How does a binder grip a stretch of β-strands where glycines, which offer little but backbone, lie among aromatic rings, serines and charged side chains? That is the problem this site on a DUF2380 domain-containing protein from Methylocystis bryophila poses for a 114-residue nanobody. All structures and binding effects here are computed predictions, not measurements.

Target sequence: MEEQLRKACQCVALILALSTVAMRADALEPISITVLDFDYSDSSGEPQDQKAIHEARLGEFAERIRAALAGSGAYRVVAAACPATPCSAKAFAPEELFVIARRAGAKLMLFGGLHKMSTLVQWGRVELIDVDENRLLDDRHLTFRGDDEQAWRRAADYVSQKLIKQAEAKEPRQ

Starting nanobody, numbered sequentially rather than by an antibody scheme: QVQLVESGGGLVQAGGSLRLSCAASGSVRKFWVYGWYRQAPGKQRELVAAIPGNGSTIYADSVKGRFTLSRDNAKNTVYLQMNSLKPEDTAVYYCNVYNFRDYWGQGTQVTVSS

A model of the two together, with the target as the first chain:
């Protein structure tokens, strides 16, 4: 039984490798990307404390992007090993984030934040960085209405689709 | 760090105009979000207008059509042109710059008399 399971695992790994070759040339691999934690600020002036809700949604926002990129086949999502959480632009200097991304083996780094500007209006900014060249590849701004889970999911899907489309349109090189 | 210097506030009659300025210095970049907020006595601070790095401006419904936000990236300065002022526009106006952190000016008083 253990021998059959090992052979089945090897066959599954081989099938997956053949699937990726069938979709892309064997010499081309998915681009490694680390999706850092996102930052959040709330300048809406609302009196109710929404910090815990927004922190949870922010985590789900990041995880949804990671899942979409990993499922696309265009990216390999690699985890960053950070000395503290959140692993974000607010928490670390840019130079520290680059070191963290290099240690993760990432060619690309994605980071950003969301800003609740008013009761209903959210603004977001997401930056795609070439880690080796320390070069900004894309600086995407978005505005969306709604401070609820569905609005935040749609925002994450928008970011993911733009990144996937960008990778499919041309070979990312930095 | 970022420092913000506001100017242009004052007293004006209803129907009048004022132009607020906010000069940003320090480590600022053109793609940061610049905005104006206001707080009247006893009220919550509210967004007036914001301009992200792509140039698409956002306005509160209460000021849309009367206020115009613009920016001069060469001077790292944003302007709020306030026309057709009403007594309800009376507030302390705060400049804001956002790049994953909020930076605030000290505020400038705008008073609109009847």

In the binder's CDR3, Tyr98 lies against target His115 and Trp123 and hydrogen-bonds to the Leu114 backbone. With Y98H, is binding tightened or loosened?

Loosened, by the look of the prediction, so Tyr98 stays. The mutant cannot be placed on the target reliably, leaving its contacts unknown. The smaller ring may cover too little of the strands.

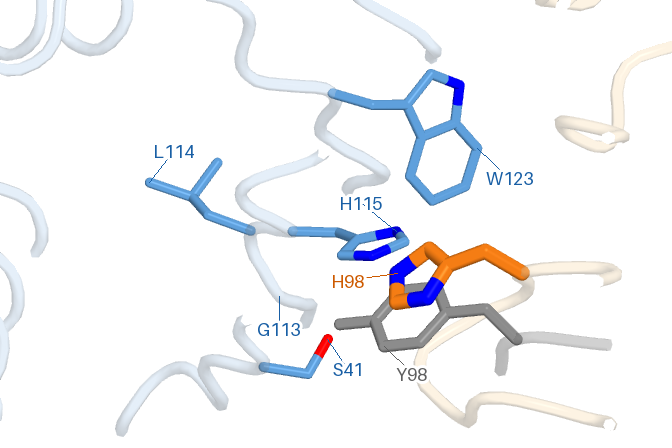
Y98H, with the old side chain gray, the new one orange, and target residues including Leu114, His115 and Trp123 blue. Throughout, dashed lines are the polar contacts of just the one model drawn; the text follows the consensus of the predictions, so the two can differ.

Binder Phe100, also in CDR3, rests on target Ala89, Gly112, Gly113 and Arg125. Does F100Y bring about stronger binding than the starting design has?

Yes, stronger binding is predicted, and the swap is kept. Tyr100 still covers Ala89 and the glycines, reaches target Phe111 and hydrogen-bonds to Glu127, though binder Tyr98 loses its backbone bond. Glycines leave room for a flat ring, and the added hydroxyl probably helps by pairing with the carboxylate.

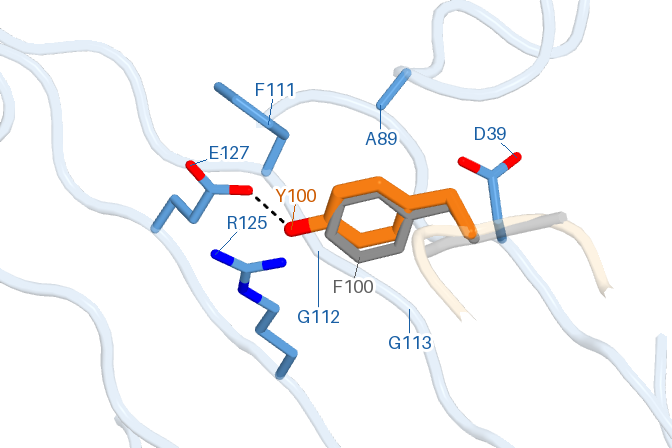
F100Y beside target Ala89, Phe111, Gly112, Gly113, Arg125 and Glu127.

Binder Tyr98 now touches target Ser41, His115 and Trp123. Does Y98W improve binding, or is it a liability?

It improves predicted binding and is carried forward. Trp98 hydrogen-bonds to Ser41 and spreads across target Gly113, Leu114, His115, Trp123 and Arg125. The broader indole seems to fill this surface better while still offering a hydrogen-bond donor.

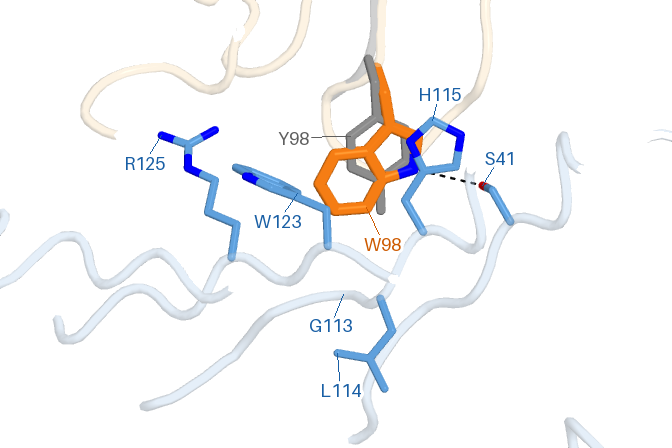
Y98W among target Ser41, Gly113, Leu114, His115, Trp123 and Arg125.

The binder's CDR2 residue Asn54 touches target His141 and bonds to it through its own backbone, while CDR3 Asp102 hydrogen-bonds to target Ser43 and His115. What's the binding verdict on N54D with D102E?

Favorable: computed binding is stronger, and both swaps stay. Asp54 has no lasting target contact in this model, while Glu102 keeps the Ser43 bond and leans on target Ser41. Glutamate's longer reach may suit the serines, but neither swap can be credited alone.

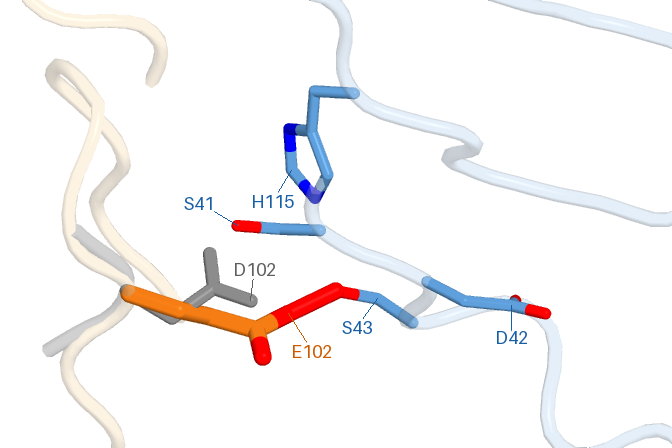
D102E near target Ser41, Asp42, Ser43 and His115.

Binder Tyr100 covers target Ala89, Phe111, Gly112, Gly113 and Arg125 and bonds to Glu127. What's Y100F likely to do to binding?

Likely diminish it, according to the prediction, so tyrosine remains. Phe100 touches all the same residues but cannot hydrogen-bond to Glu127, which points to the hydroxyl as the source of tyrosine's advantage.

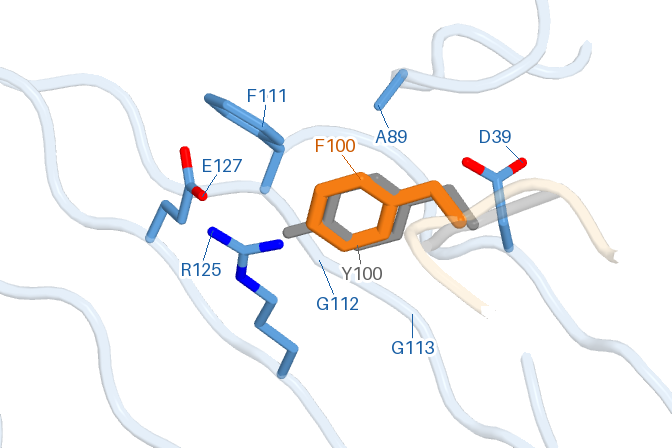
Y100F with target Phe111, Gly112, Gly113, Arg125 and Glu127.

Consider W98Y, where the binder's indole bonds to target Ser41 and contacts Gly113, Leu114, His115 and Trp123. Is it worth it?

Probably not; binding is predicted to fall, and Trp98 is retained. Tyrosine touches Ser41, His115 and Trp123 but gives up the hydrogen bond and the contacts with Gly113 and Leu114. Together with the histidine mutant, this suggests that a larger ring fits better here.

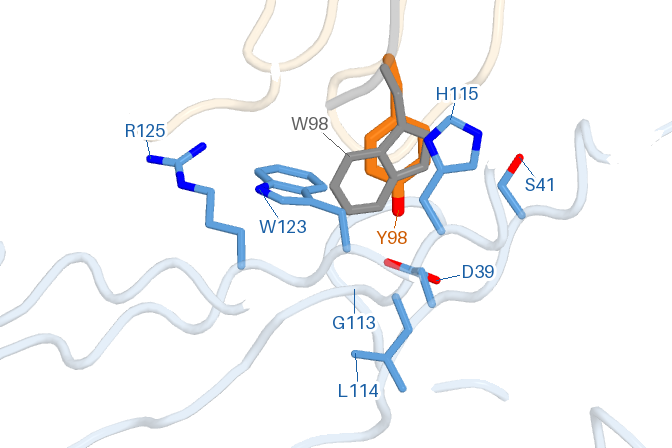
W98Y beside target Ser41, Gly113, Leu114, His115 and Trp123.

Binder Tyr100 lays its ring over the target's glycine patch and offers its hydroxyl to Glu127. With Y100Q, is binding tightened or loosened?

Loosened greatly in the prediction, and the swap is dropped. Gln100 touches only target Phe111. Although glutamine can form hydrogen bonds, a flexible polar chain apparently cannot replace a ring that both covers the patch and positions a donor.

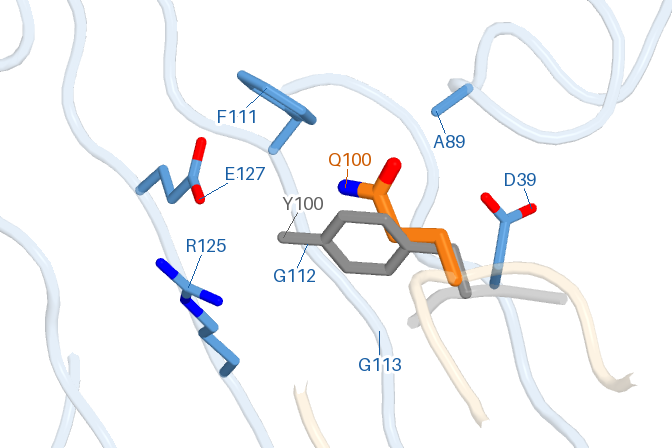
Y100Q near target Ala89, Phe111, Gly112, Gly113 and Glu127.

Asn96, in the binder's CDR3, only grazes target Ser43 and His115. Does N96R bring about stronger binding than that of the best design so far?

No, modelled binding weakens sharply, so Asn96 stays. Arg96 hydrogen-bonds to target Ser41 and His115 and presses against Ser43, but binder Trp98 loses its bond to Ser41 and binder Glu102 its bond to Ser43. The bulky newcomer probably disrupts a polar network that its neighbors already serve well.

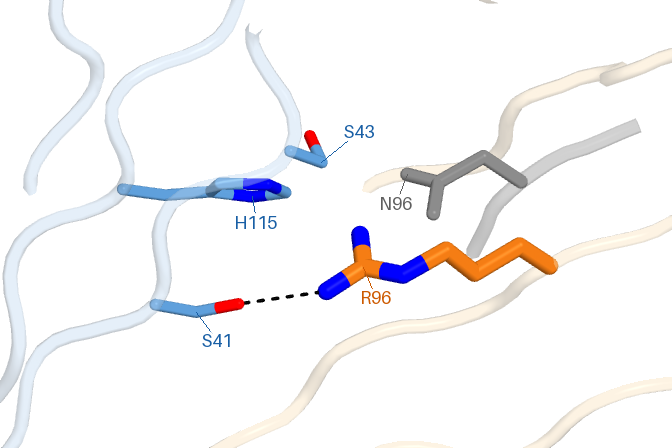
N96R with target Ser41, Ser43 and His115.

Binder Gly53, in CDR2, makes just a glancing contact with target Trp123. Does G53P improve binding, or is it a liability?

Neither; it is predicted to be neutral and is not adopted. Pro53 finds no consistent partner, and contacts elsewhere are both gained and lost. The loop seems to tolerate stiffening without profiting from it.

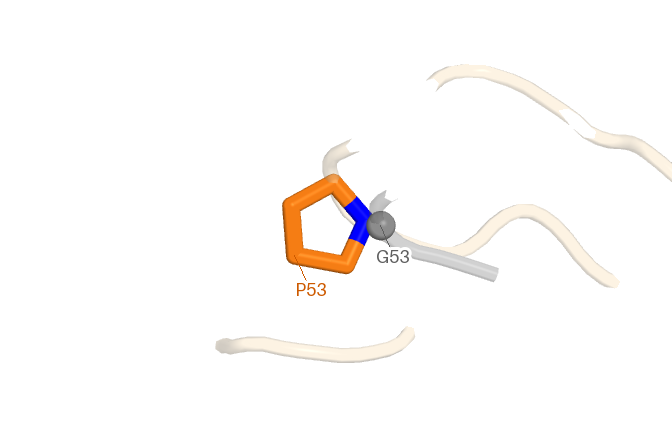
G53P, with no target residue close enough to be drawn.

Next door, binder Pro52 sits against target Trp123. What's the binding verdict on P52R?

Very favorable: predicted binding is much stronger, making this mutant the best design so far. Arg52 keeps the Trp123 contact and hydrogen-bonds to target Thr143 and the Leu142 backbone. Its long chain plausibly lies along the ring while delivering donors to a strand that proline cannot reach. Contacts also shift elsewhere, with binder Trp32 meeting target Arg125 and His141, and binder Trp98 leaving Leu114 and Trp123.

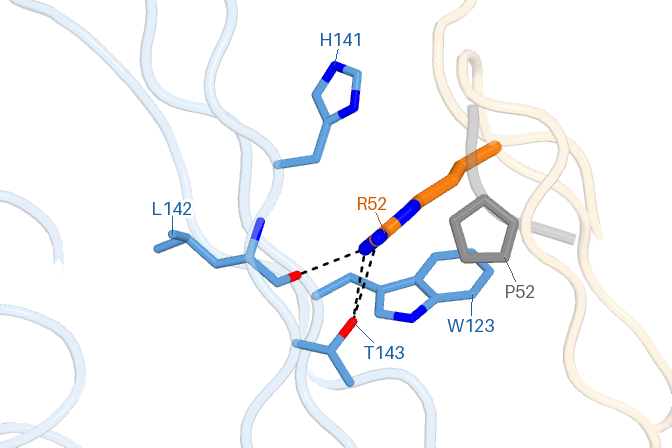
P52R beside target Trp123, His141, Leu142 and Thr143.

Binder Asn99, in CDR3, hydrogen-bonds to target Arg125. What's N99D likely to do to binding?

Likely nothing, as computed, so Asn99 remains. Asp99 forms a salt bridge with Arg125, but binder Trp98 and Tyr100 both lose touch with that arginine. Those losses, or the cost of stripping water from a charge, may cancel the attraction.

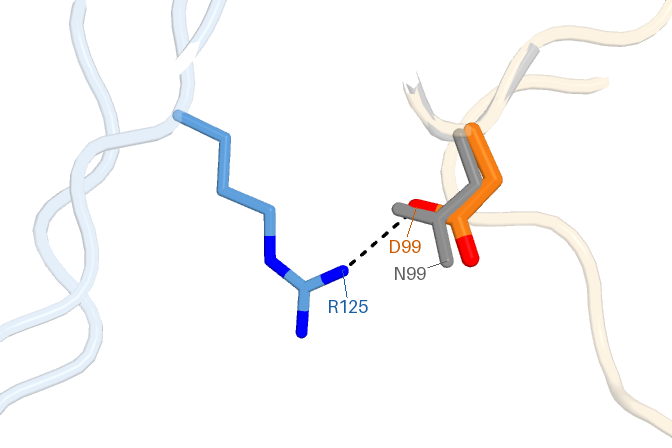
N99D next to target Arg125.

Consider W32S in the binder's CDR1, where tryptophan rests against target Arg125 and His141. Is it worth it?

Not for binding; no real change is expected, and Trp32 is left in place. Ser32 makes no persistent contact, while binder Arg52 picks up one with His141. That may compensate, or the indole may simply contribute little despite its size.

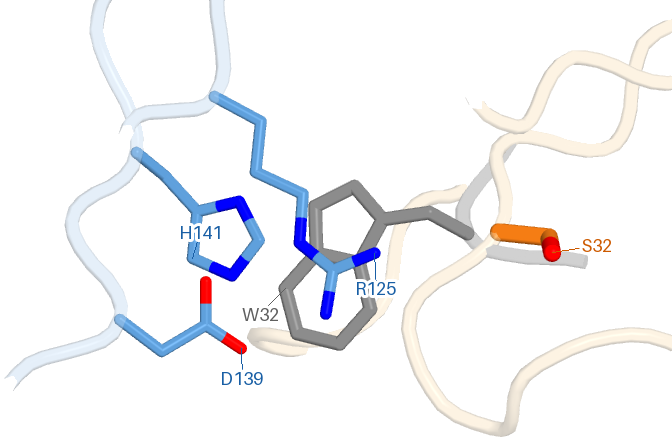
W32S near target Arg125, Asp139 and His141.

In the best design so far, binder Asp54 now touches target His141 and hydrogen-bonds to it. With D54G, is binding tightened or loosened?

Seemingly neither, going by the prediction, and Asp54 stays. Gly54 hardly reaches His141, but the backbone of binder Gly53 bonds to it instead. The loop appears able to satisfy this histidine without the acidic side chain.

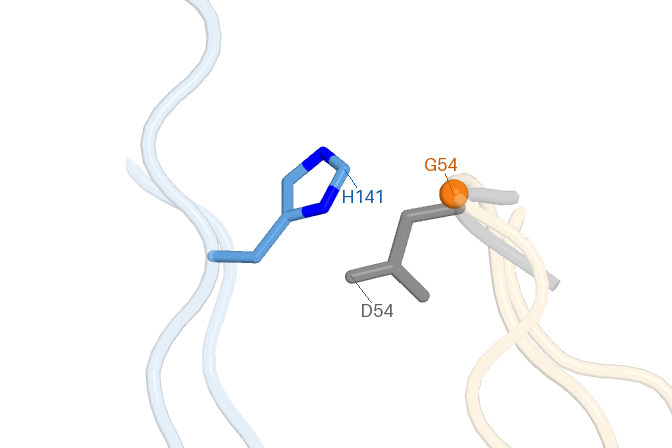
D54G next to target His141.

Binder Arg101, in CDR3, lies along Lys90 in a target loop and hydrogen-bonds to its backbone. Does R101F bring about stronger binding?

No; predicted binding about matches the best design so far, which keeps Arg101. Phe101 holds the Lys90 contact without the hydrogen bond, suggesting that the bond adds little or that the ring's packing makes up for it.

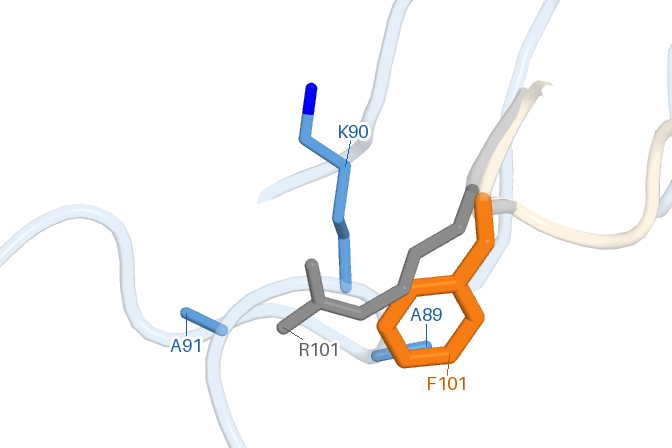
R101F beside target Ala89, Lys90 and Ala91.

Binder Arg52 contacts target Trp123 and bonds to Thr143 and the Leu142 backbone. Does R52L improve binding, or is it a liability?

It's a predicted liability, so arginine is retained. Leu52 nestles against target Met117 and Trp123 but makes neither hydrogen bond. Since proline and leucine both touch Trp123 and both trail arginine, the polar tip is the likely difference.

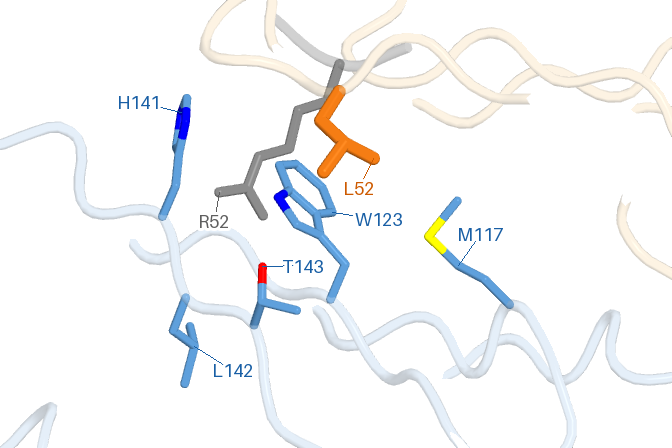
R52L among target Met117, Trp123, His141, Leu142 and Thr143.

The best design overall carries P52R, N54D, Y98W, F100Y and D102E. Its interface is modelled with confidence, and it is predicted to bind far better than the starting nanobody.

Its sequence: QVQLVESGGGLVQAGGSLRLSCAASGSVRKFWVYGWYRQAPGKQRELVAAIRGDGSTIYADSVKGRFTLSRDNAKNTVYLQMNSLKPEDTAVYYCNVWNYREYWGQGTQVTVSS

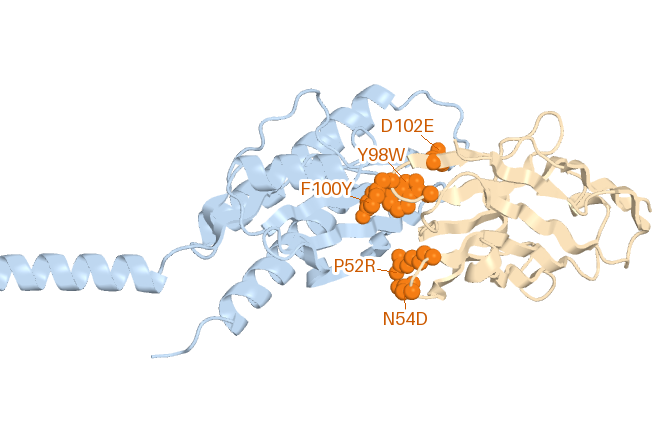
The whole final complex, with the target pale blue, the binder pale orange and side chains that differ from the start as orange spheres.

What, then, does this target want from a binder? The predictions favor three anchors. Binder position 100 does best with tyrosine, whose ring covers target Gly112 and Gly113 while its hydroxyl meets Glu127. Position 98 prefers the broad ring of tryptophan, lying against target Gly113 and His115 and bonding to Ser41. Position 52 prefers arginine, long enough to pass target Trp123 and bond to Thr143 and the Leu142 backbone. Binder Glu102 and Asp54 are favored as a pair, although Asp54 appears replaceable, and the swaps tried at binder positions 32, 53, 99 and 101 make little predicted difference.

The predictions argue against smaller rings at 98, losing the hydroxyl or ring at 100, a purely nonpolar side chain at 52, and a bulky arginine at 96, where new hydrogen bonds come at the expense of existing ones.